# Fitting a nanobody to very-short-patch-repair endonuclease

How does a binder grip a surface where greasy and charged side chains sit side by side? This site on very-short-patch-repair endonuclease, from a bacterium of the FCB group, mixes leucines, isoleucines and phenylalanines with lysines and arginines, across helices and a strand whose backbone offers hydrogen bonds.

Target: MNKKQIIEIARQLRKQQTPAEKKLWDVLRNRKFLGLKFLRQHPIIYGDGNKLRFFIADFYCAEKKIIIEIDGKVHNYQKDRDQIRDSITNSLGLKILRIKNEELTRLELVLEKIENFVKSN

Starting nanobody: QGQLVESGGGLVQPGGSLRLSCADAGSDGATILQAWYRQAPGKERELVARINDAGSTAYADFVKGRFTISRDNAKSTLYLQMNSLKPEDTAMYYCARVSVKNKDYELYWGQGTRVTVSA

Here is the predicted structure of the unmutated complex.
Amino acid sequence: MNKKQIIEIARQLRKQQTPAEKKLWDVLRNRKFLGLKFLRQHPIIYGDGNKLRFFIADFYCAEKKIIIEIDGKVHNYQKDRDQIRDSITNSLGLKILRIKNEELTRLELVLEKIENFVKSN
Amino acid sequence: QGQLVESGGGLVQPGGSLRLSCADAGSDGATILQAWYRQAPGKERELVARINDAGSTAYADFVKGRFTISRDNAKSTLYLQMNSLKPEDTAMYYCARVSVKNKDYELYWGQGTRVTVSA
Repeated sequence: MNKKQIIEIARQLRKQQTPAEKKLWDVLRNRKFLGLKFLRQHPIIYGDGNKLRFFIADFYCAEKKIIIEIDGKVHNYQKDRDQIRDSITNSLGLKILRIKNEELTRLELVLEKIENFVKSN
Repeated sequence: QGQLVESGGGLVQPGGSLRLSCADAGSDGATILQAWYRQAPGKERELVARINDAGSTAYADFVKGRFTISRDNAKSTLYLQMNSLKPEDTAMYYCARVSVKNKDYELYWGQGTRVTVSA
């Protein structure tokens, strides 16, 4: 299984895009934010052998090696799993910024937060 | 952890048929996608057919109606019926499964079964 095939699987899974994800995507797409290319619903692969593991990043920018995740209330109860994903992303040379759903009511502040995150990397 | 075992490959003349089976020993989490891939010598592994958890299927363009993917949930077995076989179909055939648990995804595939189509 190559990376292209896994990306195709991830695209099939993104049918459940939330309104918050759409709101942010509309301002990130087509290099509209800082001229950077963001991809949505991008798989982060971290397994080997005949078994591959991956999670799907809400937004990914290869140029800056960053991931942006929009966290819902369910994610707040899964801190141990977030710590494991942080360890995996760090081992891959990636940085992750988590934004809560409710923060997206103030989109301009979220974009400032992302810009500061990008400049620090 | 789940293991996938393919069978039903073999040598067949052009125009012949084979039925591939994939026994699935089960996994943690819910199965969301099952698929058949193939790899010819010197080529990259390519999708042949897939079926999702709702039963929706899709096929690679080269299949052109000759192959049918199906599954038997009671036997935990995935099938590929291959008809009107051509020499170009010669490859190792692999079944694959994607499962999910707590938003972590696992992709499994087996060791493959060989299909040879030659006059």

All structures and binding outcomes here are computer predictions, not measurements. Residues are numbered sequentially along each chain, without an antibody numbering scheme. Each step is compared with the parent sequence, meaning the best design so far.

## Step 1: N102D and Y105E

In the binder's CDR3 loop, Asn102 grazes the target's Arg81 and Arg85. Nearby, Tyr105 rests against target Leu13, Phe54 and Ile56 and pairs its backbone with Phe54. What if both become acidic?

Prediction: The pair is expected to diminish binding sharply and is dropped. No reliable structure emerges, but putting a charge against that nonpolar patch is a plausible cause.

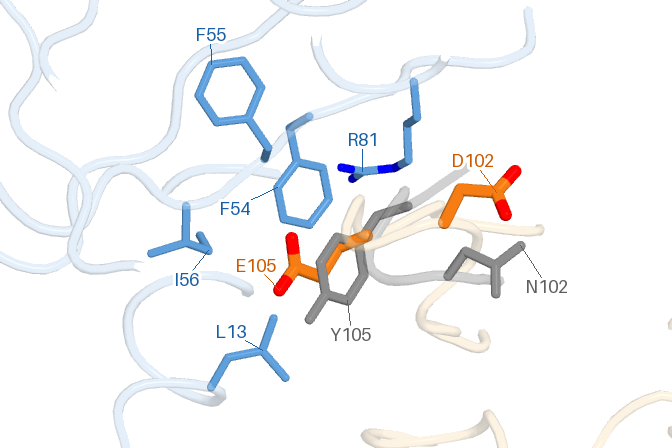
Y105E and N102D, with old side chains in gray, new ones in orange, and target Leu13, Phe54, Ile56 and Arg81 in blue. Dashes in these pictures mark polar contacts in a single prediction; some don't hold up in repeat predictions, and the text doesn't count them.

## Step 2: Y105T

Can a small, uncharged threonine stand in for the binder's Tyr105 against target Leu13, Phe54 and Ile56?

Prediction: This replacement alone is predicted to diminish binding greatly, so tyrosine stays. The new contacts are uncertain, though threonine is probably too short to cover what the ring covers.

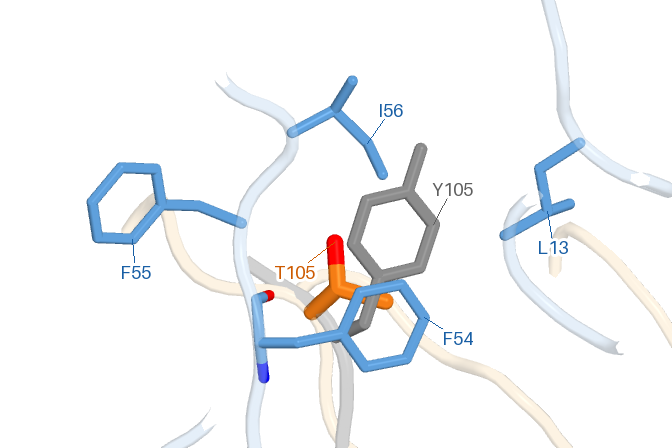
Y105T beside target Leu13, Phe54, Phe55 and Ile56.

## Step 3: R50L

Arg50, in the binder's CDR2, lies against target Gln12 and hydrogen-bonds to it. How does leucine fare here?

Prediction: Modelled binding diminishes, and arginine is kept. The complex cannot be placed with confidence, but a long, polar side chain may suit the glutamine better than a shorter hydrocarbon does.

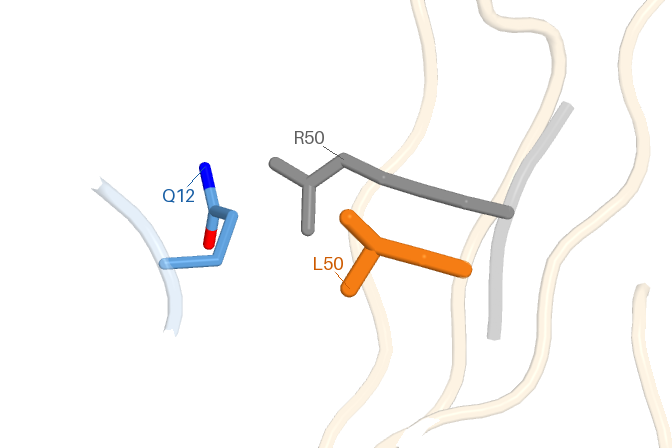
R50L next to target Gln12.

## Step 4: V98P

The binder's Val98, in CDR3, touches target Ile9. What does proline do in its place?

Prediction: Proline is predicted to diminish binding steeply and is discarded. There is no dependable structure to inspect. Proline restricts the backbone and lacks an amide hydrogen, so it may distort the base of the loop.

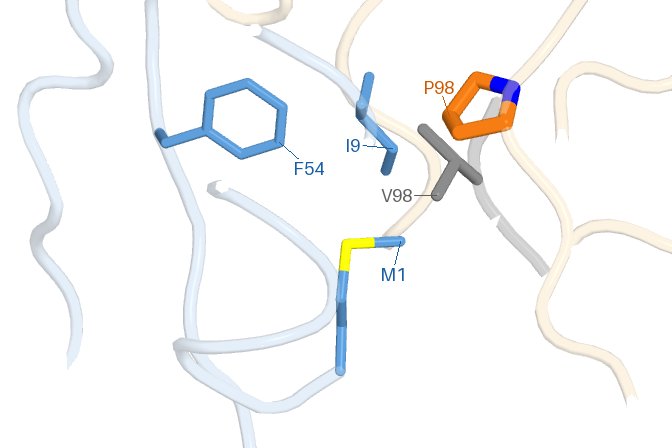
V98P with target Met1, Ile9 and Phe54.

## Step 5: L33I and Y105T

Leu33, in the binder's CDR1, contacts target Ile9, while binder Tyr105 covers the patch around target Phe54. What happens with isoleucine and threonine, respectively?

Prediction: Computed binding is greatly diminished, and neither is kept. The geometry is unresolved, but Y105T does similar harm alone, so this says little about Ile33.

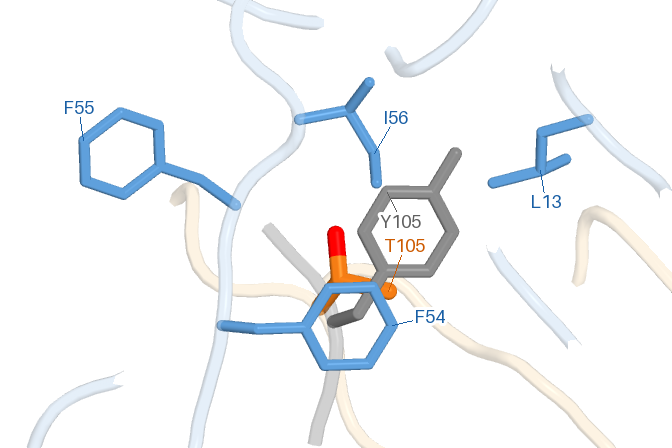
The Y105T replacement amid target Leu13, Phe54 and Ile56.

## Step 6: Y105T and E106Y

The binder's Glu106 forms a salt bridge with target Arg53, just beside the contact between binder Tyr105 and target Phe54. What if threonine takes position 105 and tyrosine moves one place along?

Prediction: The shift is expected to diminish binding severely, leaving the parent sequence in place. No trustworthy arrangement is found, and a ring at 106 apparently cannot make up for the one lost at 105.

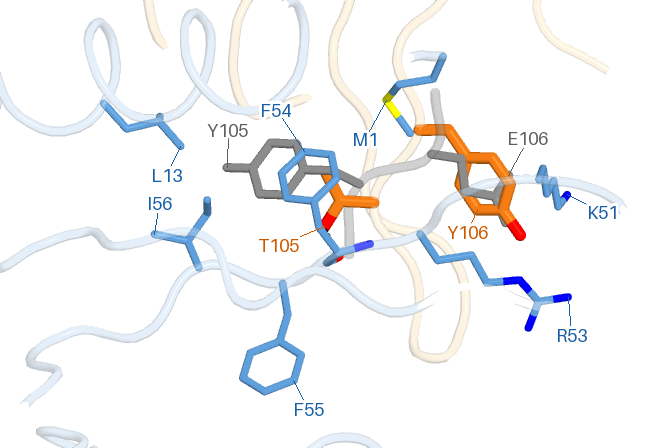
Y105T and E106Y near target Leu13, Lys51, Arg53 and Phe54.

## Step 7: N102F and L107H

Binder Asn102 only brushes target Arg81 and Arg85. Binder Leu107 nestles among target Met1, Ile6 and Leu52, pairing its backbone with Leu52. How do phenylalanine at 102 and histidine at 107 compare?

Prediction: Together they diminish predicted binding and are set aside. Polar histidine may fit poorly among nonpolar neighbors, but the structure is uncertain and either replacement could contribute.

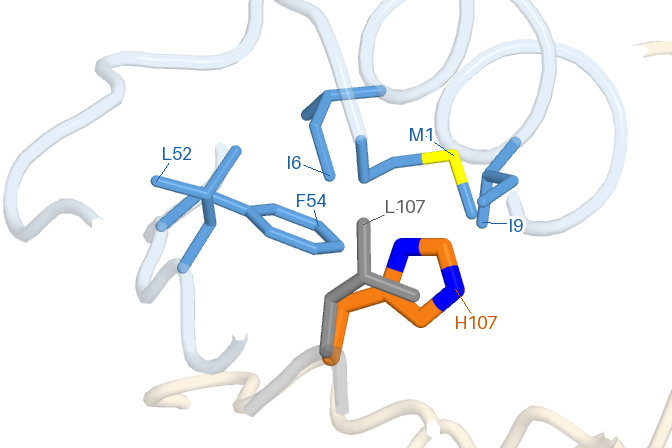
L107H among target Met1, Ile6, Ile9 and Leu52.

## Step 8: V98L

What if the binder's Val98, which meets target Ile9, grows by one carbon into leucine?

Prediction: Binding is predicted to stay about level, so valine remains. Leucine contacts target Leu13 and Phe54 instead, seemingly an even trade of hydrophobic partners.

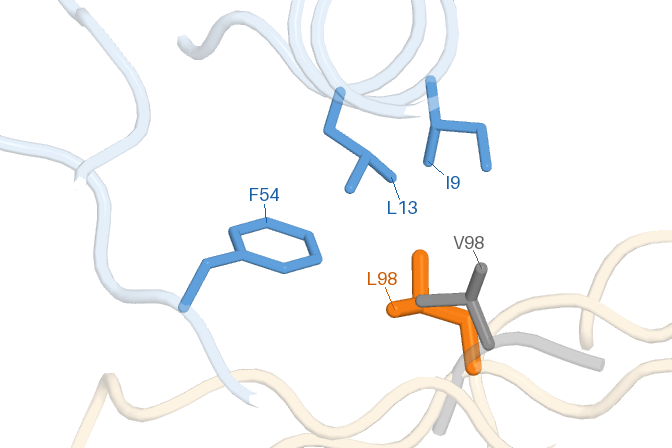
V98L with target Ile9, Leu13 and Phe54.

## Step 9: Y105W and L107V

The binder's Tyr105 and Leu107 lie along the target strand at Phe54 and Leu52. What comes of enlarging the first and shrinking the second?

Prediction: Modelled binding is heavily diminished, and both are dropped. Without a credible structure, crowding by tryptophan and a gap left by valine both remain possible.

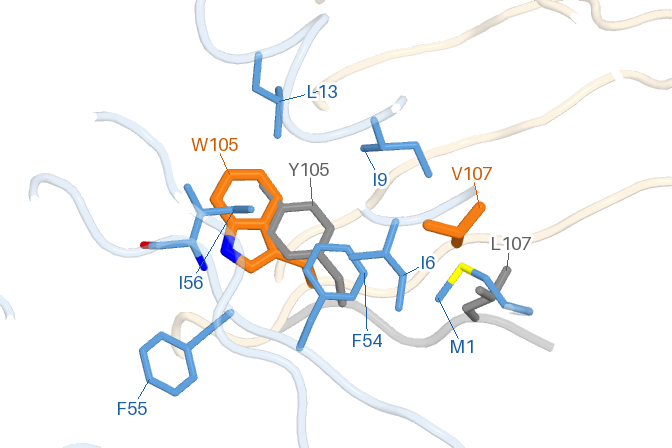
Y105W and L107V facing target Ile6, Ile9, Leu13 and Phe54.

## Step 10: D104L

Asp104, in the binder's CDR3, makes a salt bridge with target Arg85. What happens with leucine, similar in shape but uncharged?

Prediction: Leucine is predicted to boost binding greatly, and it enters the parent sequence. It settles against target Ile84, suggesting that this spot rewards covering nonpolar surface more than pairing charges.

Elsewhere, binder Glu44 gains a salt bridge to target Lys4, and binder Lys103 comes up against the like-charged target Arg81. In the binder's framework, Tyr37 loses contact with target Met1, and Trp109 with target Asn50 and Leu52.

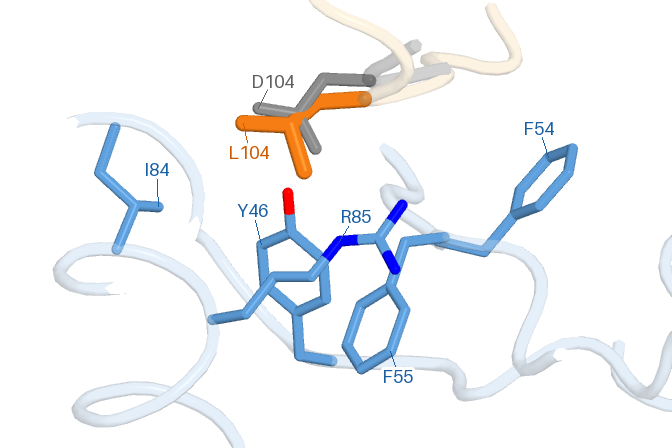
D104L near target Tyr46, Phe55, Ile84 and Arg85.

## Step 11: R50T and Y108W

Binder Arg50 hydrogen-bonds to target Gln12, and binder Tyr108 leans on target Lys51. Can threonine and tryptophan fill these respective roles?

Prediction: The combination is expected to diminish binding and is not adopted. Both interactions survive, and binder Leu33 and Tyr37 gain contacts, while binder Leu107 leaves target Ile6. These changes do not clearly explain the decline.

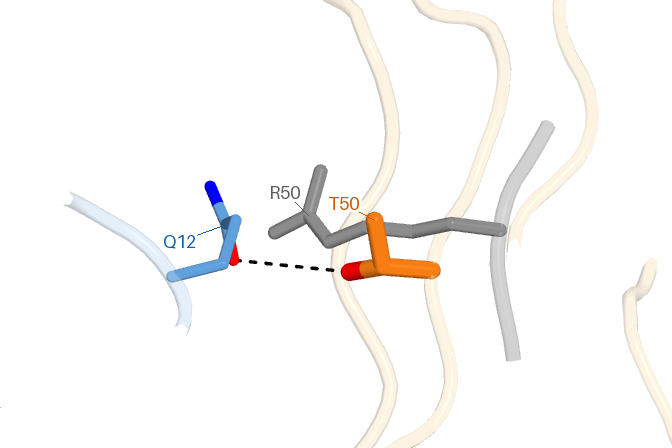
R50T beside target Gln12.

## Step 12: K103Q and E106Y

Binder Lys103 sits against target Arg81, while binder Glu106 now forms salt bridges with target Lys51 and Arg53. What if both binder residues lose their charge?

Prediction: Computed binding diminishes, so the parent sequence stands. Gln103 hydrogen-bonds to Arg81 and makes a backbone hydrogen bond to target Arg85. Tyr106 touches Arg53 without the salt bridges, and binder Leu33 and Val98 lose target Ile9. That lost packing may matter, but neither replacement can be singled out.

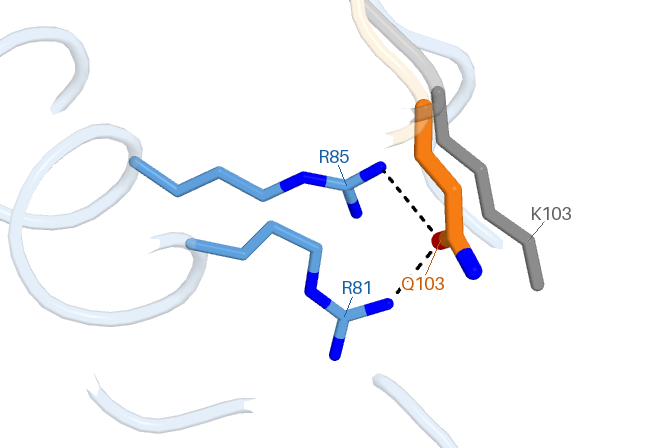
K103Q with target Arg81 and Arg85.

## Step 13: K103G

The binder's Lys103 holds a positive charge near target Arg81. What does removing its side chain do?

Prediction: Modelled binding is essentially unchanged, and the parent sequence stays as it is. Gly103 makes a backbone hydrogen bond to target Arg85. That bond and the relief of repulsion may simply offset the lost packing.

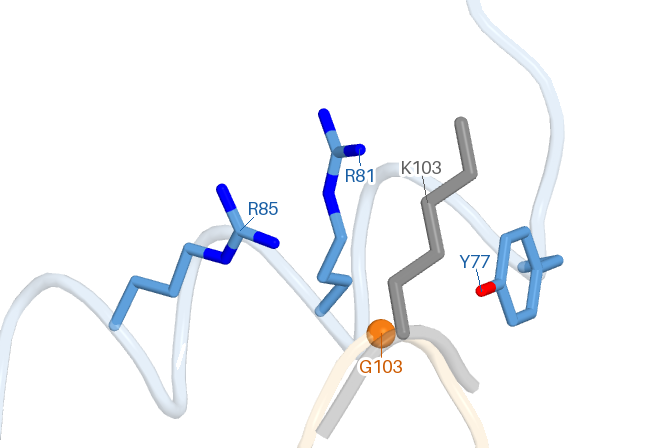
K103G near target Tyr77, Arg81 and Arg85.

## Step 14: I32V and K103G

Ile32, in the binder's CDR1, touches target Leu13, and binder Lys103 lies against target Arg81. What if both are trimmed?

Prediction: The pair is predicted to boost binding, and both join the parent sequence. Val32 still meets Leu13, Gly103 bonds through its backbone to target Arg85, and binder Leu107 loses target Ile6. Since K103G alone is neutral, the gain probably comes from valine or from the combination, though the contacts do not show how.

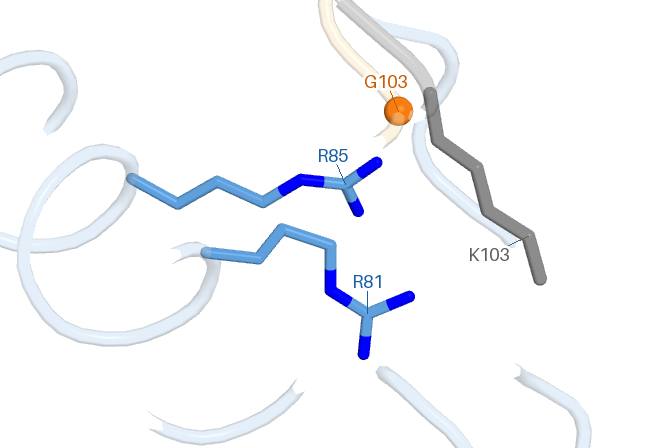
K103G alongside target Arg81 and Arg85.

## Step 15: L104F

Binder Leu104 rests on target Ile84. How does an aromatic ring compare?

Prediction: Expected binding holds roughly steady, and leucine is retained. Phenylalanine reaches target Tyr46, Phe55, Arg81, Ile84, Arg85 and Ile88. The broader contact brings no clear benefit, perhaps because leucine already supplies the hydrophobic character that matters.

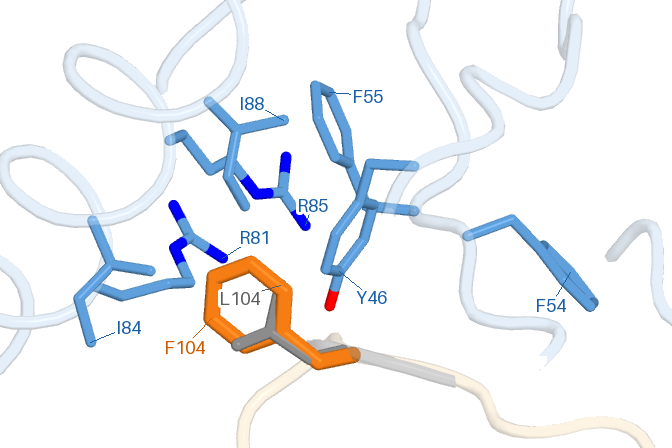
L104F among target Tyr46, Phe55, Arg81, Ile84, Arg85 and Ile88.

## Step 16: L107S

Binder Leu107 now touches target Ile9 and Leu52 and pairs with the Leu52 backbone. What does a small, polar serine do here?

Prediction: Serine is predicted to diminish binding sharply and is rejected. It keeps the backbone pairing, adds a hydrogen bond to the Leu52 backbone and touches target Met1. These apparently cannot replace leucine's nonpolar packing against Ile9 and Leu52.

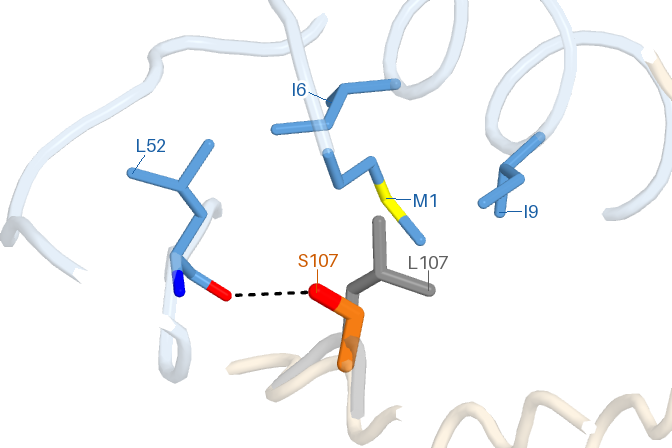
L107S with target Met1, Ile6, Ile9 and Leu52.

## Step 17: Y105D

Binder Tyr105 still covers target Leu13, Phe54 and Ile56. How does aspartate fare in this parent sequence?

Prediction: Computed binding is drastically diminished, so tyrosine stays. Aspartate keeps its contact and backbone bond with Phe54 but loses Leu13 and Ile56. Binder Leu107 and Tyr108 also come away from target Leu52 and Lys51, suggesting that the ring helps seat this whole stretch of CDR3.

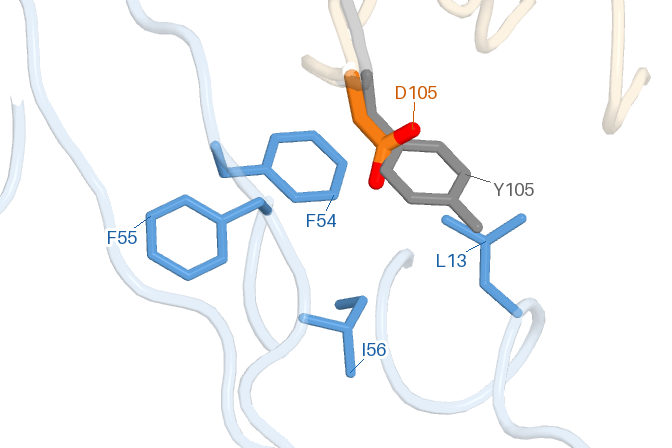
Y105D facing target Leu13, Phe54, Phe55 and Ile56.

## Step 18: E106I

Binder Glu106 lies along target Arg53 and pairs with its charge. What if isoleucine takes over?

Prediction: Little change in binding is expected, and glutamate is kept. Isoleucine rests against target Lys51 and Arg53, while binder Trp109 loses target Met1. Packing along those long basic side chains may compensate for the missing salt bridge.

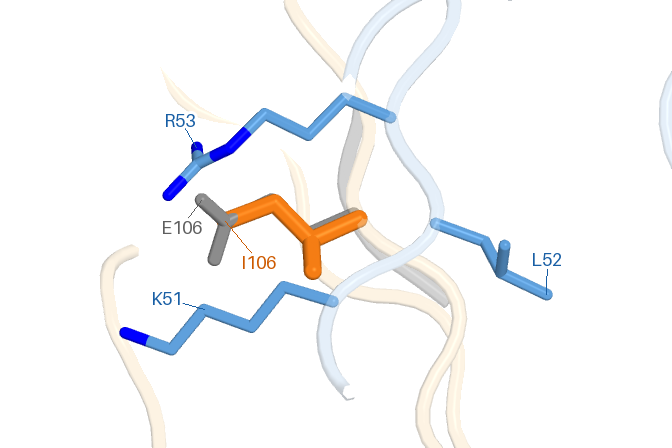
E106I beside target Lys51, Leu52 and Arg53.

## What this target wants from a binder

The best design in the series is that of step 14, carrying I32V, K103G and D104L. It is predicted to bind far better than the starting nanobody, with moderate confidence in the modelled interface.

Final nanobody: QGQLVESGGGLVQPGGSLRLSCADAGSDGATVLQAWYRQAPGKERELVARINDAGSTAYADFVKGRFTISRDNAKSTLYLQMNSLKPEDTAMYYCARVSVKNGLYELYWGQGTRVTVSA

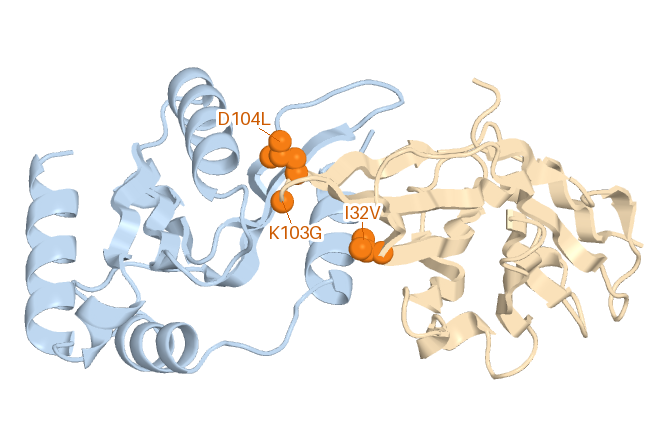
The whole final complex, with the target in pale blue, the binder in pale orange and the side chains that differ from the start as orange spheres.

The predictions favor a CDR3 that pairs its backbone with target Leu52 and Phe54 and covers the nonpolar surface alongside. Binder Tyr105 and Leu107 anchor that stretch, supplying an aromatic ring and a sizeable aliphatic side chain. Binder position 104 prefers a hydrophobic residue against target Ile84, with leucine and phenylalanine about equal.

Around that core, the predictions favor keeping binder Arg50 against target Gln12 and combining Val32 with Gly103. The binder has some freedom at 98, where valine or leucine serves, and at 106, where glutamate or isoleucine does.

They disfavor small or acidic residues at 105, serine at 107, proline at 98, leucine at 50 and aspartate at 104. Along this CDR3, well-placed hydrophobic side chains appear to do more for predicted binding than salt bridges or extra hydrogen bonds.